# A helix–loop–helix minibinder on a HIT family protein

The starting design is a 71-residue minibinder that rests two helices and their connecting loop against a HIT family protein from Streptomyces.

Target sequence: MEVDVQDVTESIFVPSERLLKRACSVCGFALWHPVCDLEFATLALYSDARFPGRCILALNRHADYLEELDSSELQGFMDAVNQASRAIREVTGCMRVNVAILGNRDPHVHAHLIPRYGTDPLPNDAPWSDPRPKKELGQSELKSLVEKLRRQLT

Starting binder sequence: NSNLSKKQRIKIQIVELENQIVALLEVYMALAKAYGVESDDDPNPEMDKIRAAYRKQYRALDKQIKELEAQ

Folding the sequences together gives this model.
Amino acid sequence: MEVDVQDVTESIFVPSERLLKRACSVCGFALWHPVCDLEFATLALYSDARFPGRCILALNRHADYLEELDSSELQGFMDAVNQASRAIREVTGCMRVNVAILGNRDPHVHAHLIPRYGTDPLPNDAPWSDPRPKKELGQSELKSLVEKLRRQLT
Amino acid sequence: NSNLSKKQRIKIQIVELENQIVALLEVYMALAKAYGVESDDDPNPEMDKIRAAYRKQYRALDKQIKELEAQ
Repeated sequence: MEVDVQDVTESIFVPSERLLKRACSVCGFALWHPVCDLEFATLALYSDARFPGRCILALNRHADYLEELDSSELQGFMDAVNQASRAIREVTGCMRVNVAILGNRDPHVHAHLIPRYGTDPLPNDAPWSDPRPKKELGQSELKSLVEKLRRQLT
Repeated sequence: NSNLSKKQRIKIQIVELENQIVALLEVYMALAKAYGVESDDDPNPEMDKIRAAYRKQYRALDKQIKELEAQ
């Protein structure tokens, strides 16, 4: 899935169809900074300067709970977690990628992939214990990270 | 425009609803960005309300599109 769309300016091309496909048709779960499609899931960068390279991996269909996935889907989703985690480590040089599947506020099955650094304030604690205020990445950093991750995974 | 077939009118209506979904999605994403909440791991009661309203509106628009497509 490309972030940039080669623009054909004619009215018969409806860009809204492409944008609509970036959100779950059941619940509207959306990805802000798509990186690429993996077999059962789509990877997107999450703009969080505390953990540069942080990503979300979203299941390509609606499921409220991880246990709704049959064996093939579960394997495919977790293979995508592994692929994305390797790419994140390669691109960022982080010490470890933390993986969390929550869903309390957004019940669409998705995983948080959070790179951890030795310079983190609380490197031995869960990322949600981090005392720093959340801050967005600069646009050039965000674009660079998306491009590097896409290159690593395609 | 006054001589459009039923099929053409339905197609225009669907495009109009899709444009509303796109606008809804854009507003939602901009608000989430303004609150710094692009995921479910950041507690924010105002964003929780915004997200619930967004989901309701999204489902309603999608339902209308599906009803038109069934014609």

Helix 1 lies across target L19, L20, A23 and W32. The loop reaches toward target Y46, H110, H112 and W128, while helix 2 follows the target's C24–G28 loop and forms salt bridges with its R105 and D106. All structures here are computer models, and the effects on binding are predicted from them rather than measured. Each design mutates the best binder so far, called the working design.

## Around target R105 and S25

The mutation P43→V replaces a loop proline that grazes target R105. Its predicted effect on binding is neutral. Valine packs against R105, apparently to little benefit, and proline stays.

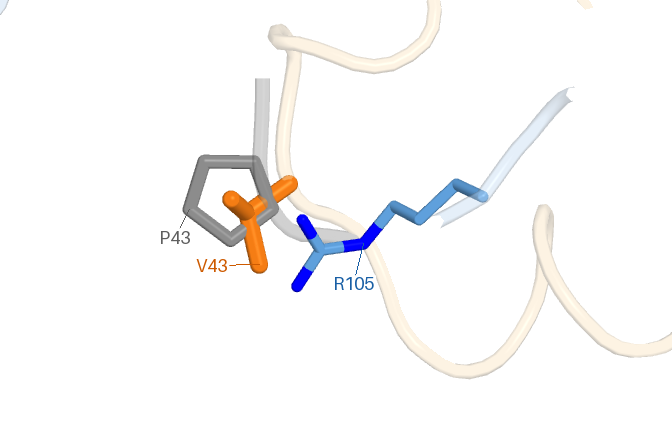
P43→V beside target R105, with the old side chain gray, the new one orange and the target residue blue. These views use one predicted model apiece and draw its polar contacts as dashes; the text follows the consensus of the predictions, so the two can differ.

K66→L changes a helix 2 lysine in glancing contact with target S25. The modelled complex appears as stable as the working design. Leucine finds no lasting contact and is not kept.

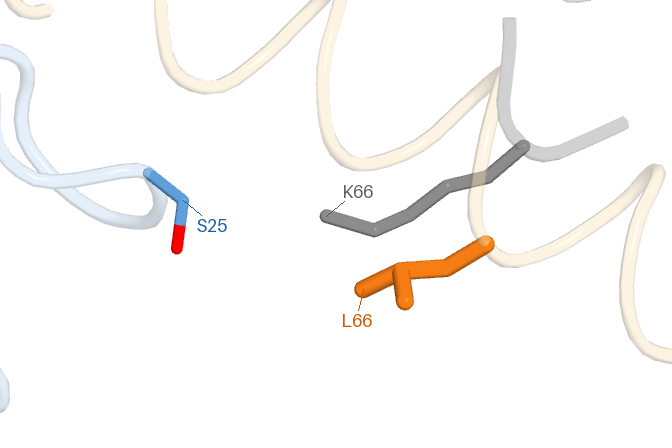
K66→L near target S25.

D48→G removes the helix 2 carboxylate that pairs with target R105. The prediction is that the binder probably holds the target less tightly. No reliable pose emerges, but losing the salt bridge and placing flexible glycine in a helix could both contribute. Aspartate stays.

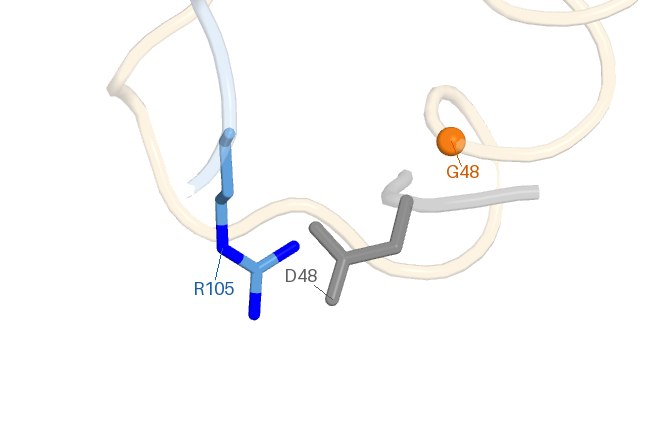
D48→G near target R105.

## The connecting loop and the far end of helix 2

D41→L replaces a loop aspartate that forms a salt bridge with target R54, lies against H112 and W128, and hydrogen-bonds to W128. The computed call is favorable, and this becomes the working design. Leucine keeps the packing against both rings, while binder D42 takes over the salt bridge. A nonpolar side chain probably suits these aromatic surfaces, especially when a neighbor can supply the charge.

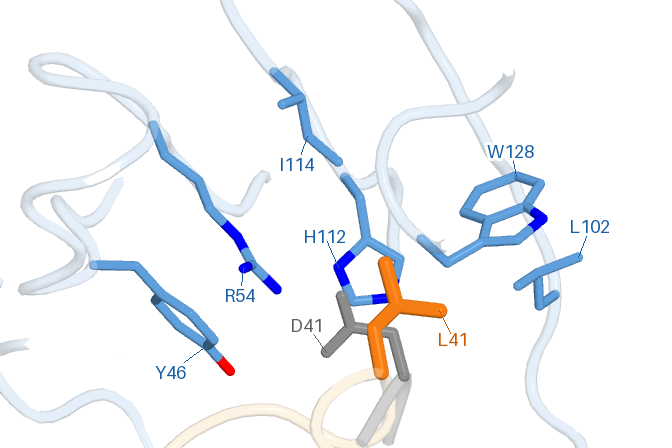
D41→L among target R54, L102, H112 and W128.

D40→E lengthens a loop residue that hydrogen-bonds to target H110, H112 and, through its backbone, R105, and also touches D106. The predicted complex appears as stable as the working design. Glutamate adds hydrogen bonds to the target backbone at G103, R105 and D106, but its charge lies near that of D106, perhaps cancelling the gain. The working design is unchanged.

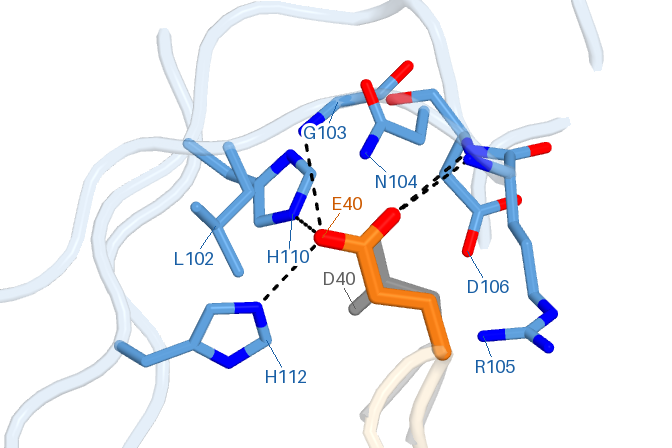
D40→E with target G103, R105, D106, H110 and H112.

K66→H alters the helix 2 lysine, which now skims target V26. Binding is expected to be just as tight. Histidine makes no persistent contact, and lysine remains.

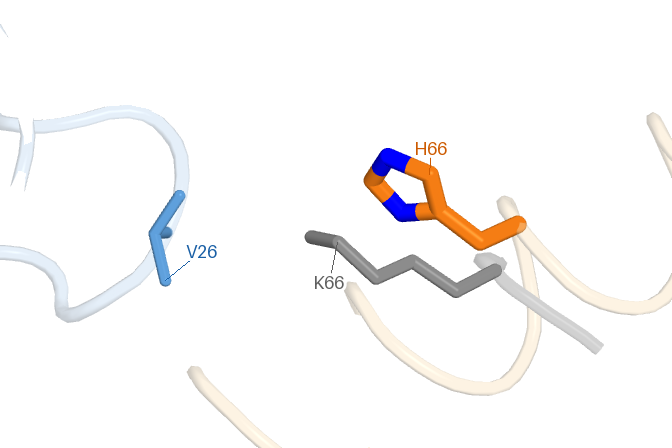
K66→H near target V26.

S39→N enlarges a loop serine that rests on target Y46 and hydrogen-bonds to R54. The predicted effect on binding is unfavorable. Asparagine hydrogen-bonds to Y46 instead and also touches target I56 and H112. Despite the added contacts, the larger side chain may fit this space poorly, and serine stays.

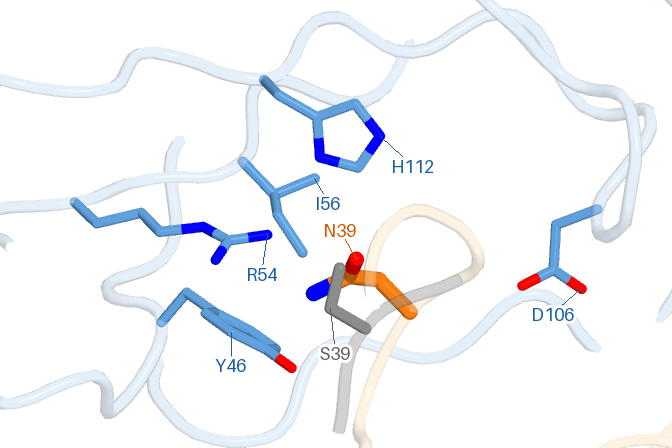
S39→N among target Y46, R54, I56 and H112.

K33→E and S39→G together change a helix 1 lysine with no regular partner and the serine that meets target Y46 and R54. In the model, the complex appears as stable as the working design. Binder E33 touches target W32, and the glycine backbone hydrogen-bonds to Y46. Serine's bond to R54 may be dispensable, although E33 could mask its loss. Neither mutation is kept.

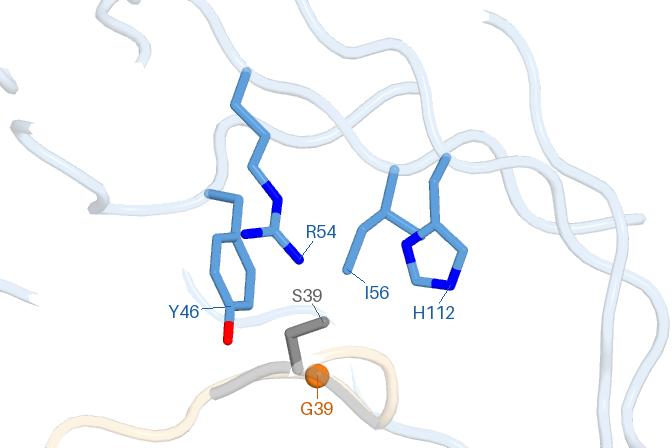
S39→G with target Y46, R54, I56 and H112.

K66→F puts an aromatic ring where lysine brushes target V26. By prediction, the binder probably binds just as tightly, and lysine stays. Like leucine and histidine, phenylalanine finds no steady partner, suggesting that this position lies outside the useful interface.

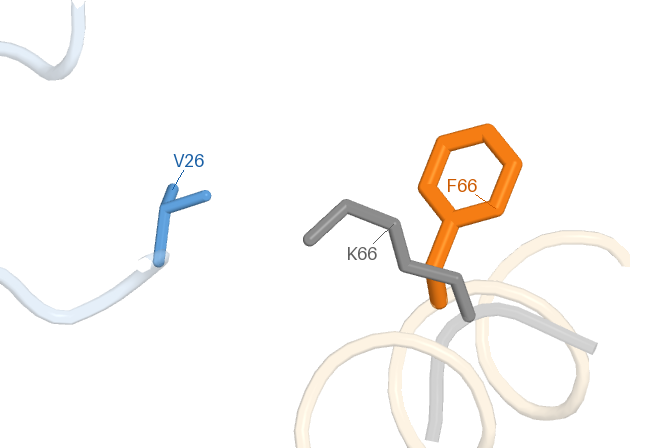
K66→F near target V26.

## The faces of the helices

K33→L and Y58→D replace the unengaged helix 1 lysine and a helix 2 tyrosine that covers target C24–G28 and hydrogen-bonds to the C24 backbone. The computed call is unfavorable, and both are dropped. The binder cannot be placed with confidence. Loss of the tyrosine's broad contact is a plausible cause, but the effects of the mutations are not separated.

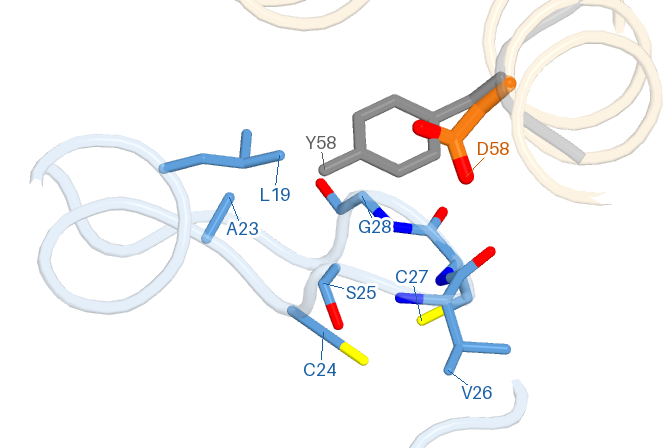
Y58→D, laid onto the earlier design's pose, beside target A23 through G28.

R55→W removes a helix 2 salt bridge to target D106. The modelled complex appears less stable than the working design. Tryptophan spreads over target C27, H62, D106 and P107, but this packing seemingly cannot replace the charge pair. Arginine is retained.

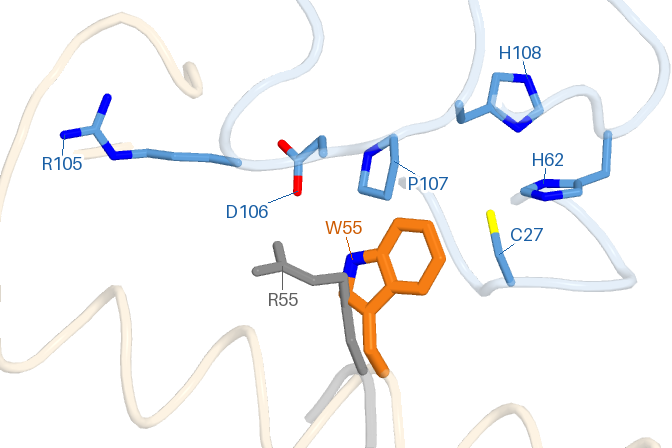
R55→W among target C27, H62, D106 and P107.

E18→I changes a helix 1 glutamate that only just reaches target P15. Predicted binding is about as tight as before. Isoleucine merely grazes target L20, probably burying too little surface to matter, and is not adopted.

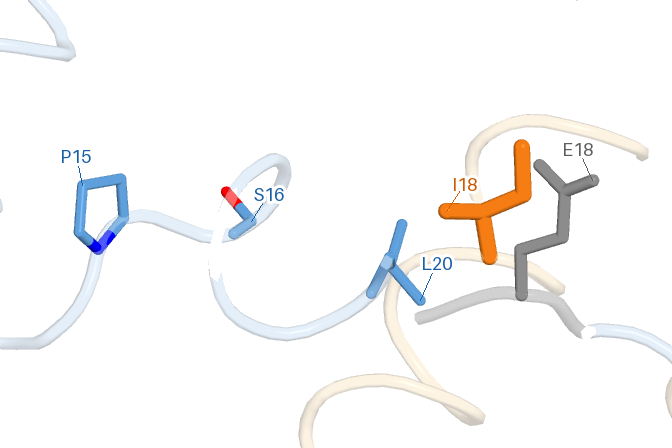
E18→I near target P15, S16 and L20.

I21→K replaces a helix 1 isoleucine that has no stable target contact in the working design. The predicted effect is strongly favorable, and the mutation is carried forward. Lysine hydrogen-bonds to the backbone of target S25, and binder D62 settles against V26. The long side chain likely helps secure this target loop by offering a donor that isoleucine lacks.

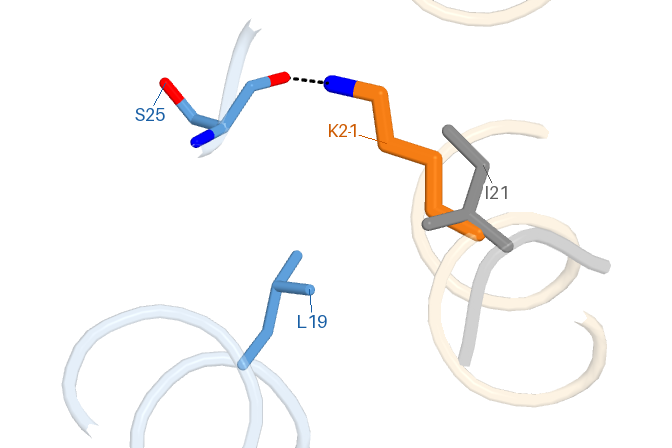
I21→K with target L19 and S25.

## The loop and its flanking helices

K11→E and S39→P alter a helix 1 lysine with no steady contact and the serine that meets target Y46 and R54. The computed complex appears less stable than the working design, and neither is kept. Binder E11 stays unengaged, proline lies against target F29 and W32, and binder D42 loses its salt bridge to R54. Proline's constrained backbone may reshape the loop, though the charge reversal could also contribute.

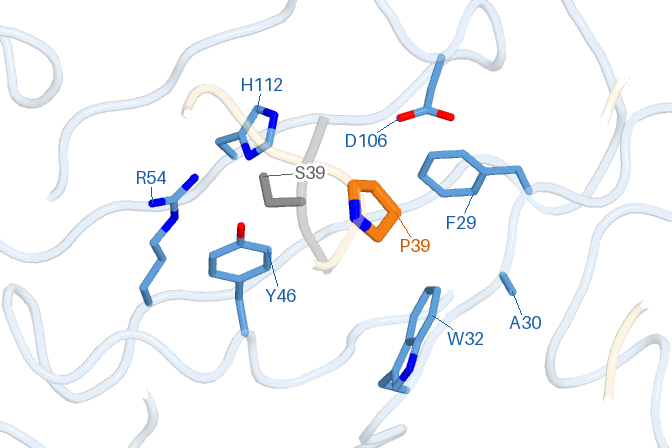
S39→P with target F29, W32, Y46 and R54.

E38→F replaces a loop glutamate that lies against target W32, near the like charge of E136. Binding is predicted to be far weaker. Phenylalanine still touches W32, but the binder shifts, losing the hydrogen bonds from its K21 to target S25 and from its D40 backbone to R105. Glutamate, which stays, may help set the overall pose.

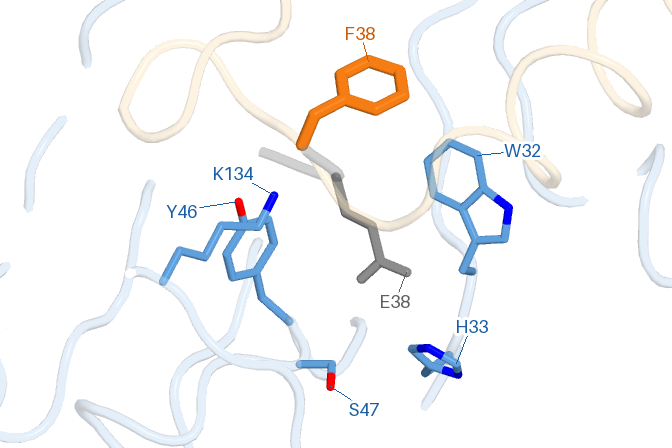
E38→F with target W32, Y46, S47 and K134.

D40→E returns together with M47→F. The aspartate contacts target R105, D106, H110 and H112, while the helix 2 methionine has no lasting partner. The computed call is favorable, and both enter the working design. Binder E40 keeps the histidine bonds and hydrogen-bonds to the target backbone at G103, N104 and R105. Binder E38 gains a hydrogen bond to target S47 and a salt bridge to K134. F47 makes no steady target contact, but might support the loop from within the binder. D40→E alone was neutral in an earlier background and M47→F is untested alone, so the gain belongs to the pair.

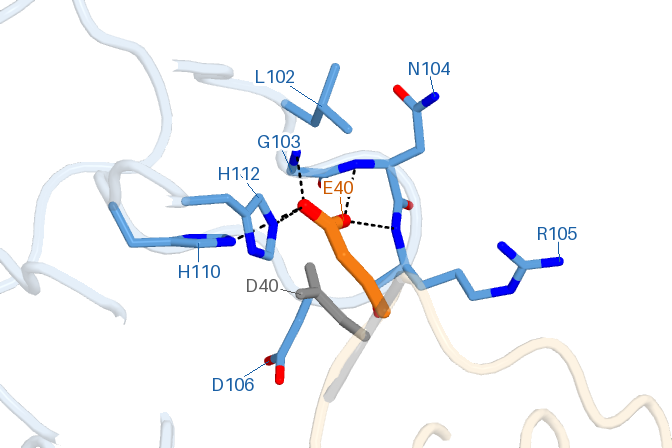
D40→E with target G103, N104, R105, H110 and H112.

E38→D shortens the glutamate engaging target Y46, S47 and K134, while R51→M replaces a helix 2 arginine lying against target D106 and the like-charged R105. The predicted complex appears far less stable than the working design, and both are discarded. Aspartate still pairs with K134 but no longer reaches S47, methionine touches only R105, and binder E40 loses its bonds to the backbone of target N104 and R105. Shorter reach, the lost positive charge near D106, or both may be responsible.

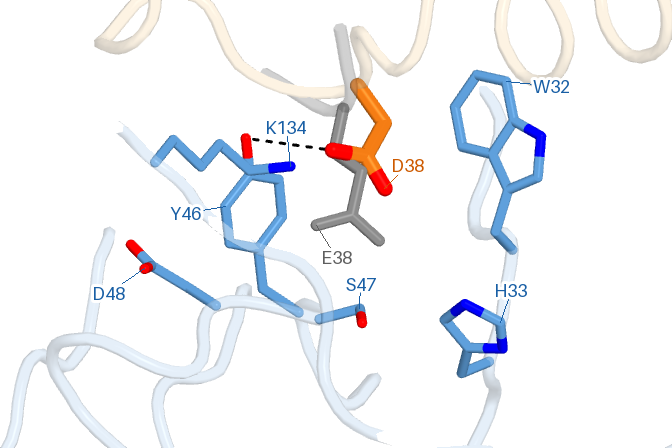
E38→D with target W32, Y46, S47 and K134.

Y58→I removes the ring that spans target S25–G28 and hydrogen-bonds to the C24 backbone. The binder is expected to hold less tightly. Isoleucine reaches only C27 and G28, and binder R55 loses contact with target P107. Tyrosine is retained, its length and hydroxyl apparently suiting this stretch of backbone.

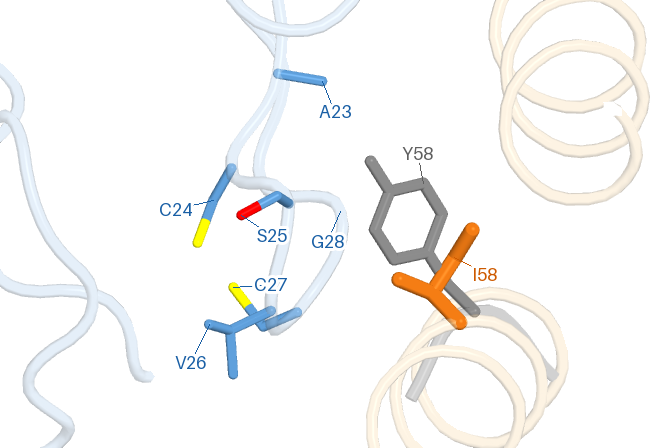
Y58→I beside target A23 through G28.

S39→N and E40→D change the serine at target Y46 and R54 and the glutamate linking target G103–R105 with H110 and H112. The predicted effect is unfavorable, and neither is kept. Asparagine again presses against target I56 and H112, aspartate holds less of the target backbone, and binder E38 loses target S47. The R54 bond survives this time, which fits crowding as asparagine's drawback, although the shorter acid may share the cost.

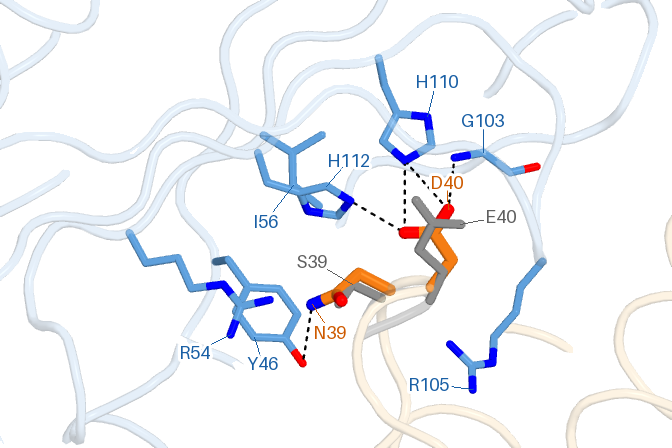
S39→N and E40→D with target Y46, R54, G103, R105, H110 and H112.

## The whole interface

The best design overall carries I21→K, D40→E, D41→L and M47→F. It is predicted to bind far better than the starting design, and its interface is modelled with confidence.

Final binder sequence: NSNLSKKQRIKIQIVELENQKVALLEVYMALAKAYGVESELDPNPEFDKIRAAYRKQYRALDKQIKELEAQ

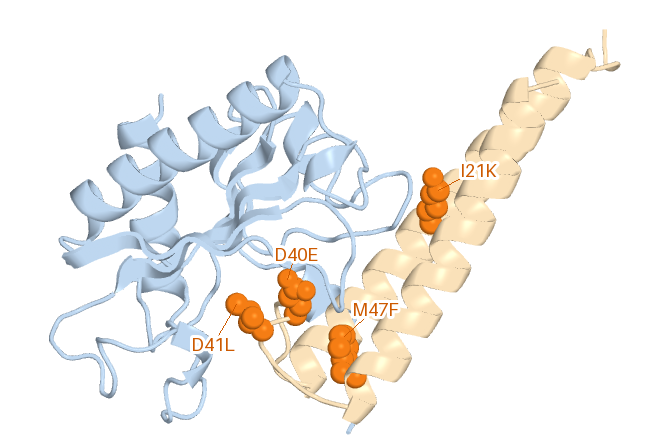
The final complex, with the target pale blue, the binder pale orange and side chains that differ from the start as orange spheres.

In the binder's loop, the predictions favor glutamate at 38 to reach target S47 and K134, a small residue at 39, and leucine at 41 against target L102, H112 and W128. At 40 they favor an acid facing target H110 and H112, preferably glutamate accompanied by binder F47.

On the helices, they favor lysine at 21 and tyrosine at 58 to hydrogen-bond to the backbone of the target's C24–G28 loop. They also favor complementary charges, with binder D48 opposite target R105 and binder R55 opposite D106. The substitutions tried at binder positions 18, 43 and 66 make little difference. The models argue against giving up those charge pairs, shrinking the tyrosine, placing an aromatic ring at 38 or enlarging residue 39, even when the replacement touches more of the target.